Scientist: This site on a ricin B lectin domain-containing protein from Bacteroidota mixes charged loops with exposed hydrophobic side chains. How does a small helical binder accommodate both?

The target sequence is: MIFFSLSYCKKEGAGPENEIEDTTVDVTLANPPILRTPYPVIHLADNLDEQDQLGYCIDTRGRGFNEELHAHSCKARGGDVQFFFNKETLQICSVEFTGYCIEMPGGASKGMSLRLFESDTSSSDQKFVYNEDSGEFVPEENLTLCLAVGETSAAAGIYMSRSLTLELSSETDVKLKQWVIHE

The starting minibinder, 94 residues long, is: MSIKEYFEEIEKNIEDIPEDIRRDFLDFLEDLKLDIEEGGFNDGRLKILVFLIGHLMKIAPDYKPVFRLIKKLMEKALGKPVKLPGGFGEEDEQ

Backbone model:
Amino acid sequence: MIFFSLSYCKKEGAGPENEIEDTTVDVTLANPPILRTPYPVIHLADNLDEQDQLGYCIDTRGRGFNEELHAHSCKARGGDVQFFFNKETLQICSVEFTGYCIEMPGGASKGMSLRLFESDTSSSDQKFVYNEDSGEFVPEENLTLCLAVGETSAAAGIYMSRSLTLELSSETDVKLKQWVIHE
Amino acid sequence: MSIKEYFEEIEKNIEDIPEDIRRDFLDFLEDLKLDIEEGGFNDGRLKILVFLIGHLMKIAPDYKPVFRLIKKLMEKALGKPVKLPGGFGEEDEQ
């Protein structure tokens, strides 16, 4: 059987026996973004080797209010690229669109897109656990899943975009699911 | 012309262009403004900003006077010549 875990979880370098190159770092293993986005912000730990080096922030699609979410370059102009995690309610909420939080419509399932929806602190569809060791956001109702960005990028004006979905943690590369929270 | 006057002139020159294109210019200008204001505008950031302006030039090729202003602004802020994609504006380079 092909050596599974290290090759699937980490794609830096070529060595299957060792996921760490020359140095061991904390939760951020390789190439952090050059972050200029005002806080609060939630972004991937790794910039995914994107040429703009701005990394990926949780964001609403387009301009103005939109229920659709994606991961977008962490641009310096704040607003829709700013989200925060409420540790008391376990919700990931928009800064720009006050009173709106990320929802897993109909309950957490593999491959689902998430939406921005009116905050409901009693809704299990809006609850995430943030694992400080792994950097993963995990749906409270399904601990096998994680919040992840897609493996491919597309243009979003002058910036880049990736899909934002729930995926099986065991099948997702660490760089696609490891988040940093700035308050 | 001062850094502030360059920003004001550029914003004036993009005032009447289509909103989606104008927003892309404003996003770029905010990245540049923050770098200048925090004292972090250096060769590494220049590389990123030149990459972003390359995308902007593809989206909005008809706004050459605006790109000339941006080039001059970046040169004033950095204190040396700035090379934009495709050799834009190099007729008067040092």

Colleague: It meets the site with its second and third helices. Each trial compares one mutation with the incumbent, the best design so far. All structures and outcomes here are computed predictions, and none comes from an experiment.

Scientist: What happens on changing the binder's aspartate 27 to proline?

Colleague: Asp27, in helix 2, forms salt bridges with target Lys75 and Arg77, and meets target Tyr159 through packing and a backbone hydrogen bond. The mutant is far less likely to bind, by the model. It has no reliable placement on the target; proline removes the charge and probably distorts the helix too.

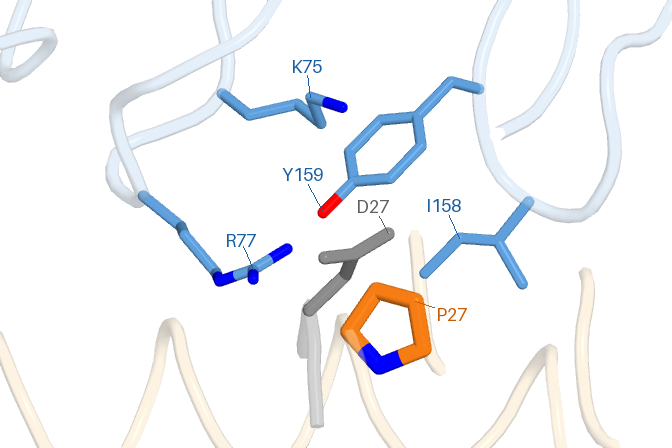
Aspartate 27 to proline, with the old side chain gray, the new one orange, and target Lys75, Arg77, Ile158 and Tyr159 blue. Dashes in these pictures mark polar contacts in a single prediction; the discussion ignores those that don't recur across predictions.

Scientist: And phenylalanine 51 to histidine, in helix 3?

Colleague: Phe51 rests against target Gln51 and Asp52. Predicted affinity is about the same, so the incumbent stays. Histidine keeps that packing and hydrogen-bonds to target Gln51, while binder Glu30 and Ile59 lose some contact. One flat ring seems able to replace another.

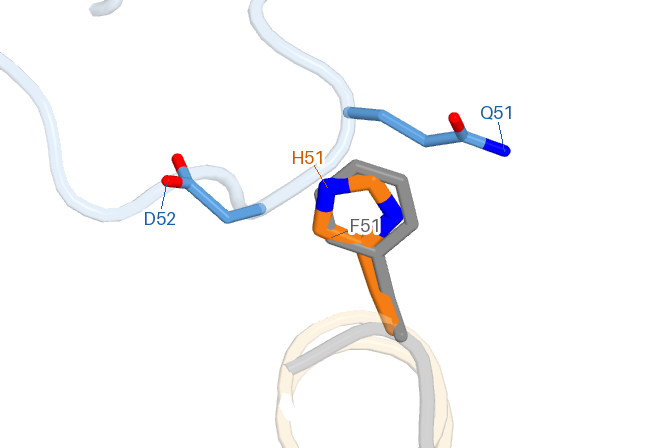
Phenylalanine 51 to histidine, beside target Gln51 and Asp52.

Scientist: What about arginine 23 to tyrosine?

Colleague: Arg23, in helix 2, lies against target Arg63, with its positive charge near both that residue and target Arg77. The mutation is computed to be neutral and is not kept. Tyrosine still touches Arg63, so removing the like charge is apparently not enough by itself.

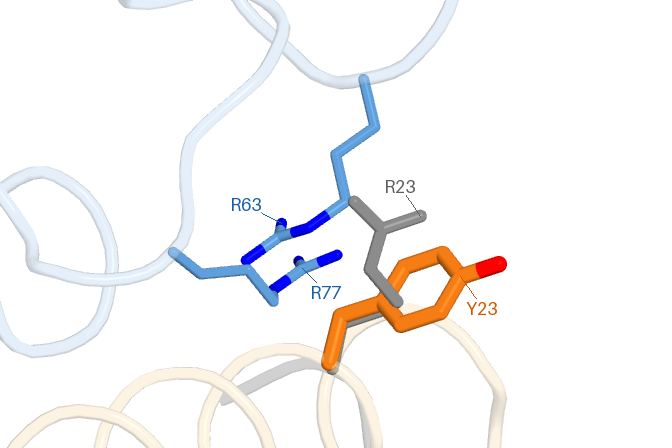
Arginine 23 to tyrosine, beside target Arg63 and Arg77.

Scientist: How does leucine 34 to tryptophan fare?

Colleague: Leu34, in helix 2, touches target Arg36 and Ala76. Predicted affinity hardly moves, and leucine stays. Tryptophan retains only the Arg36 contact, and binder Asp24 comes away from target Ile158. The extra bulk seems to find nothing to fill.

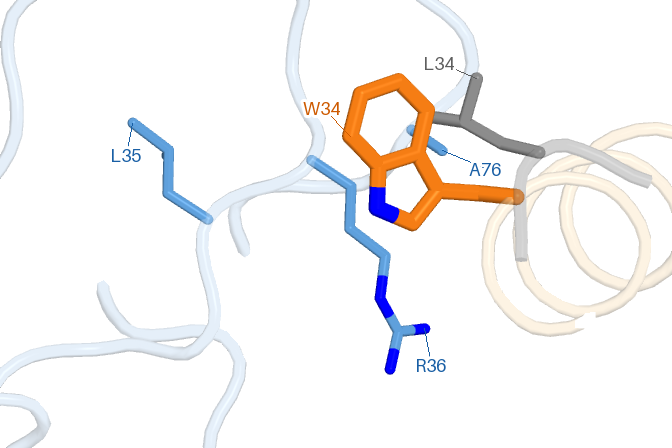
Leucine 34 to tryptophan, with target Leu35, Arg36 and Ala76.

Scientist: Suppose we change aspartate 27 to glutamine?

Colleague: That replaces the acid paired with target Lys75 and Arg77, and it is expected to hurt. No dependable bound arrangement emerges. Glutamine can hydrogen-bond, but a longer, neutral side chain probably cannot stand in for those salt bridges.

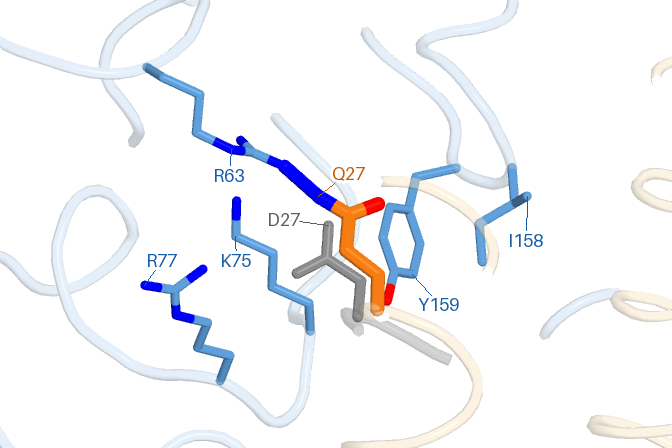
Aspartate 27 to glutamine, with target Arg63, Lys75, Arg77, Ile158 and Tyr159.

Scientist: And aspartate 24 to glycine?

Colleague: Asp24, in helix 2, makes a salt bridge with target Arg63 and leans on target Ile158. The mutant is about as likely to bind, by the model, so the incumbent stands. Glycine only grazes Ile158, binder Asp27 loses its bridge to target Lys75, and binder Ile59 leaves target Gly157 and Ile158. The contacts do not explain why these losses cost so little.

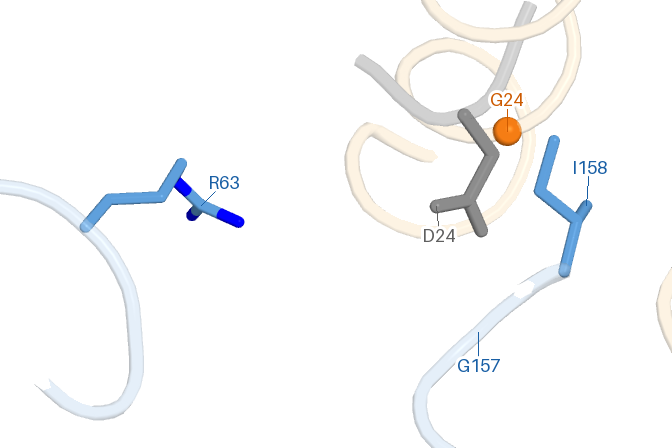
Aspartate 24 to glycine, near target Arg63, Gly157 and Ile158.

Scientist: What does aspartate 27 to leucine do?

Colleague: Besides its salt bridges, Asp27 lies against target Tyr159. With leucine, the design is expected to be a weaker binder, and its position on the target is uncertain. A hydrophobic side chain presumably offers the nearby positive charges no compensation.

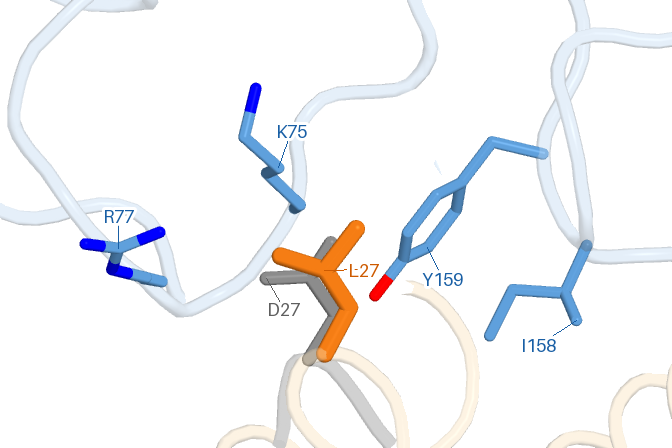
Aspartate 27 to leucine, with target Lys75, Arg77, Ile158 and Tyr159.

Scientist: What about arginine 23 to asparagine?

Colleague: Arg23 sits close to the like charges of target Arg63 and Arg77. Predicted affinity is higher, and this design becomes the incumbent. Asn23 touches Arg63 and hydrogen-bonds to Arg77, which binder Leu26 now also reaches, although binder Asp31 and Leu34 lose contacts with target Ala76. Since tyrosine also removes the charge, the gain may come from a small polar residue fitting better beside Arg77.

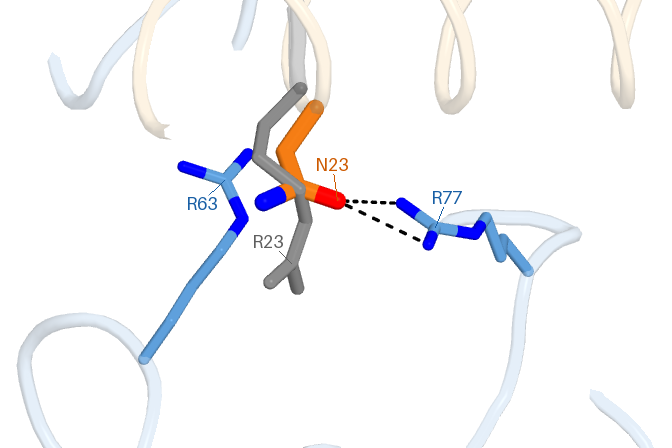
Arginine 23 to asparagine, beside target Arg63 and Arg77.

Scientist: With Asn23 carried forward, how does aspartate 24 to glutamine compare?

Colleague: In this incumbent, Asp24 pairs with target Arg63. The mutation is expected neither to help nor to hurt, and is set aside. Glutamine trades the salt bridge for a hydrogen bond to the backbone of target Ile158, perhaps an even exchange.

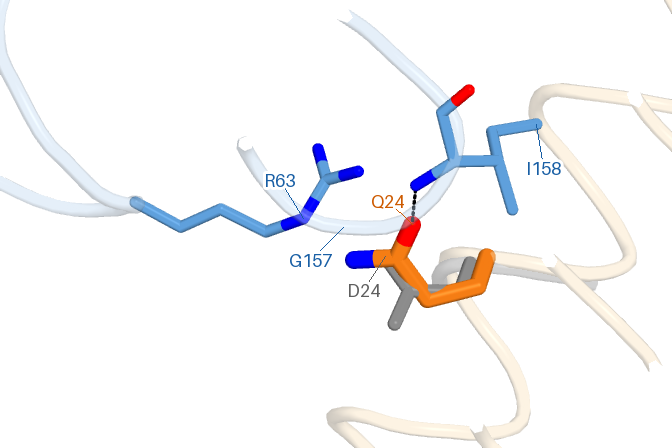
Aspartate 24 to glutamine, near target Arg63, Gly157 and Ile158.

Scientist: And isoleucine 48 to leucine?

Colleague: Ile48, in helix 3, nestles against target Asp52 and Gln53. The swap is computed to be unfavorable. Leucine keeps only Asp52, and binder Ile59 loses touch with target Gly157 and Ile158. The isomers differ in branching, which may alter how the whole helix sits.

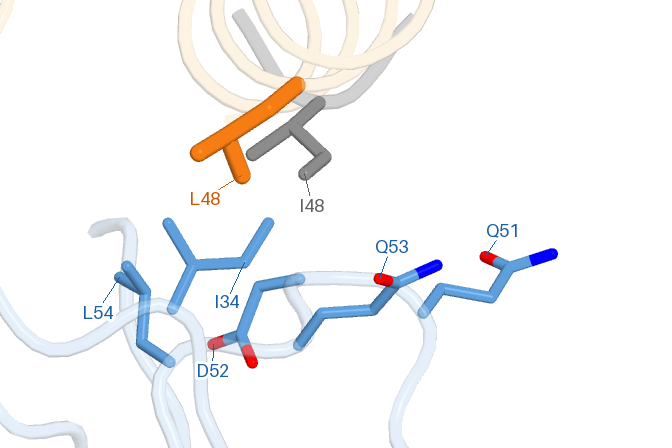
Isoleucine 48 to leucine, with target Ile34, Gln51, Asp52, Gln53 and Leu54.

Scientist: What comes of aspartate 24 to asparagine?

Colleague: Again the old residue is the acid bridging to target Arg63. This mutation is expected to help, and Asn24 joins Asn23 in the incumbent. It gives up the bridge and settles against target Ile158. Glycine and glutamine also drop the charge without a gain, so the short amide's fit may be what matters.

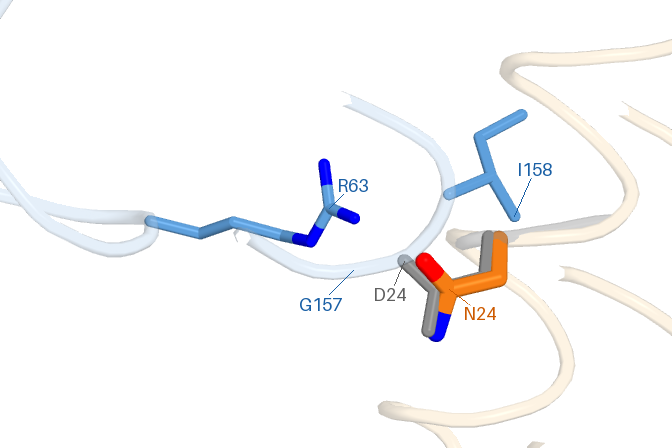
Aspartate 24 to asparagine, near target Arg63, Gly157 and Ile158.

Scientist: How about phenylalanine 51 to methionine?

Colleague: The ring lies across target Gln51 and Asp52. Predicted affinity is lower with methionine. It touches the same residues, so the contacts alone give no explanation, though a flexible chain may cover them less well than a rigid ring.

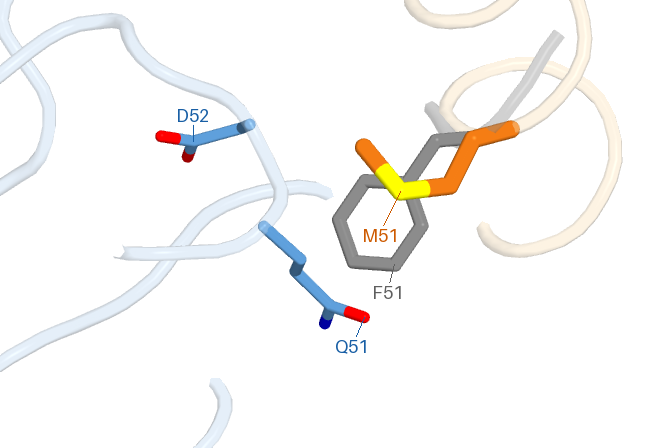
Phenylalanine 51 to methionine, beside target Gln51 and Asp52.

Scientist: And phenylalanine 51 to glutamine?

Colleague: Starting from the same packing against target Gln51 and Asp52, this gives a design less likely to bind, by the model. The Asp52 contact disappears. With histidine tolerated and both flexible replacements disfavored, the position appears to prefer an aromatic ring.

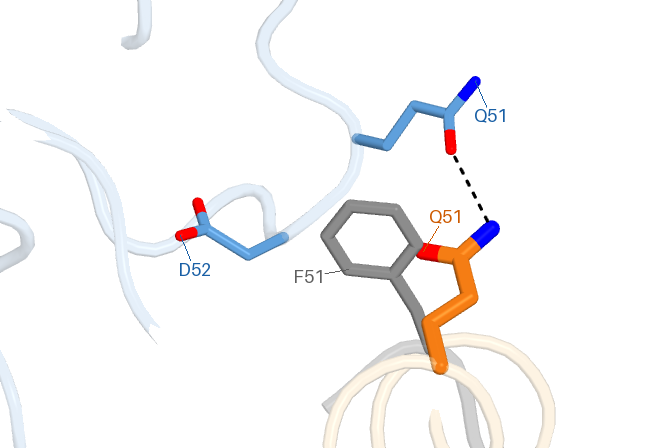
Phenylalanine 51 to glutamine, beside target Gln51 and Asp52.

Scientist: What happens with phenylalanine 28 to methionine?

Colleague: Phe28, in helix 2, only brushes target Ile158 and Tyr159. The mutation is expected to hurt. Methionine is just as peripheral, and binder Asn24 even gains a hydrogen bond to the Ile158 backbone. The interface does not account for the result; perhaps the ring supports the binder's own fold.

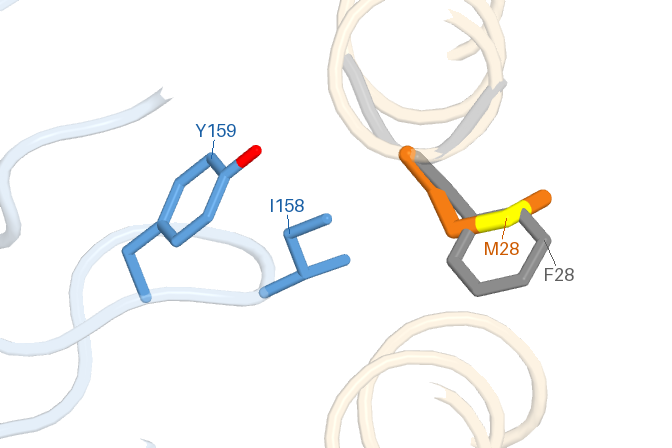
Phenylalanine 28 to methionine, near target Ile158 and Tyr159.

Scientist: What about aspartate 31 to glutamate?

Colleague: Asp31, in helix 2, hydrogen-bonds to target Tyr159 and the backbone of target Ala76. The mutation is computed to be favorable, and Glu31 enters the incumbent. It keeps those bonds and adds packing against both residues. Binder Asp27 loses its backbone hydrogen bond to Tyr159 but now presses against target Arg77 and Ile158. The extra methylene probably gives a closer fit with the same chemistry.

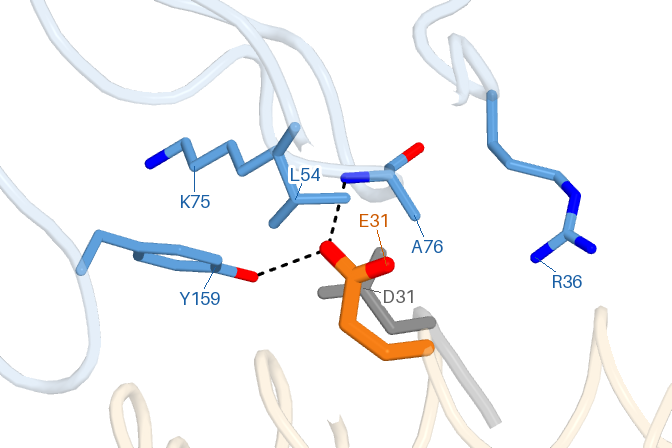
Aspartate 31 to glutamate, with target Arg36, Leu54, Lys75, Ala76 and Tyr159.

Scientist: And aspartate 27 to tyrosine?

Colleague: Asp27 now forms salt bridges with target Arg63 and Arg77, and lies against target Arg77, Ile158 and Tyr159. Predicted affinity is lower. Tyrosine touches target Lys75, Arg77 and Tyr159 but makes no salt bridge. Binder Asn23 and Leu26 lose their arginine contacts, although Asn24 gains a hydrogen bond to the Ile158 backbone. Packing seemingly cannot replace a compact negative charge here.

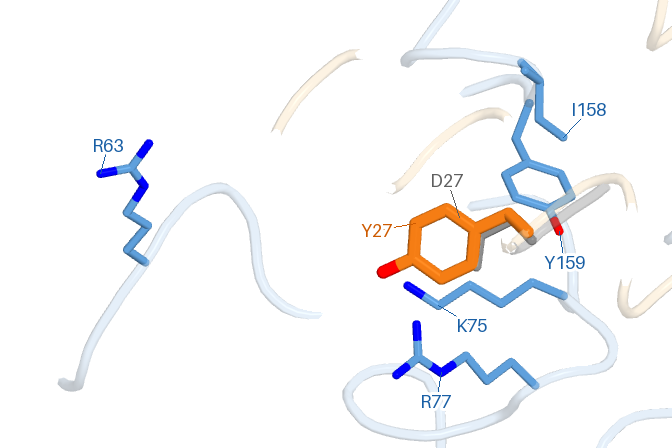
Aspartate 27 to tyrosine, with target Arg63, Lys75, Arg77, Ile158 and Tyr159.

Scientist: Which design comes out best overall?

Colleague: The one combining arginine 23 to asparagine, aspartate 24 to asparagine and aspartate 31 to glutamate. It is expected to be a far stronger binder than the start, and its interface is modelled with confidence.

Its sequence is: MSIKEYFEEIEKNIEDIPEDIRNNFLDFLEELKLDIEEGGFNDGRLKILVFLIGHLMKIAPDYKPVFRLIKKLMEKALGKPVKLPGGFGEEDEQ

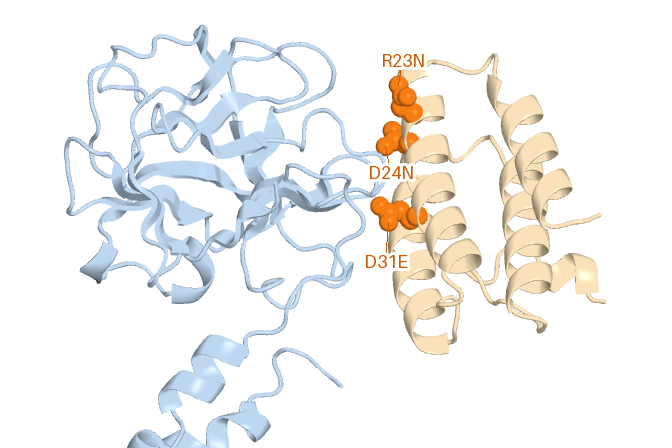
The final complex, with the target pale blue, the binder pale orange and the side chains that differ from the start as orange spheres.

Scientist: So what does this target want from a binder?

Colleague: On helix 2, the predictions favor aspartate at 27, facing target Arg63 and Arg77, small neutral amides at 23 and 24, and glutamate at 31 reaching target Ala76 and Tyr159. Binder Asp35 and Glu38 also pair with target Arg36, though no trial tests them.

On helix 3, they favor isoleucine at 48 and an aromatic ring at 51, against the target loop from Gln51 to Gln53. Binder Leu52, His55, Leu56 and Ile59, likewise untested, gather around target Ile158.

They argue against uncharged replacements at 27, proline above all, and against flexible chains at 51, leucine at 48 and methionine at 28. Extra bulk at 34 brings no predicted benefit.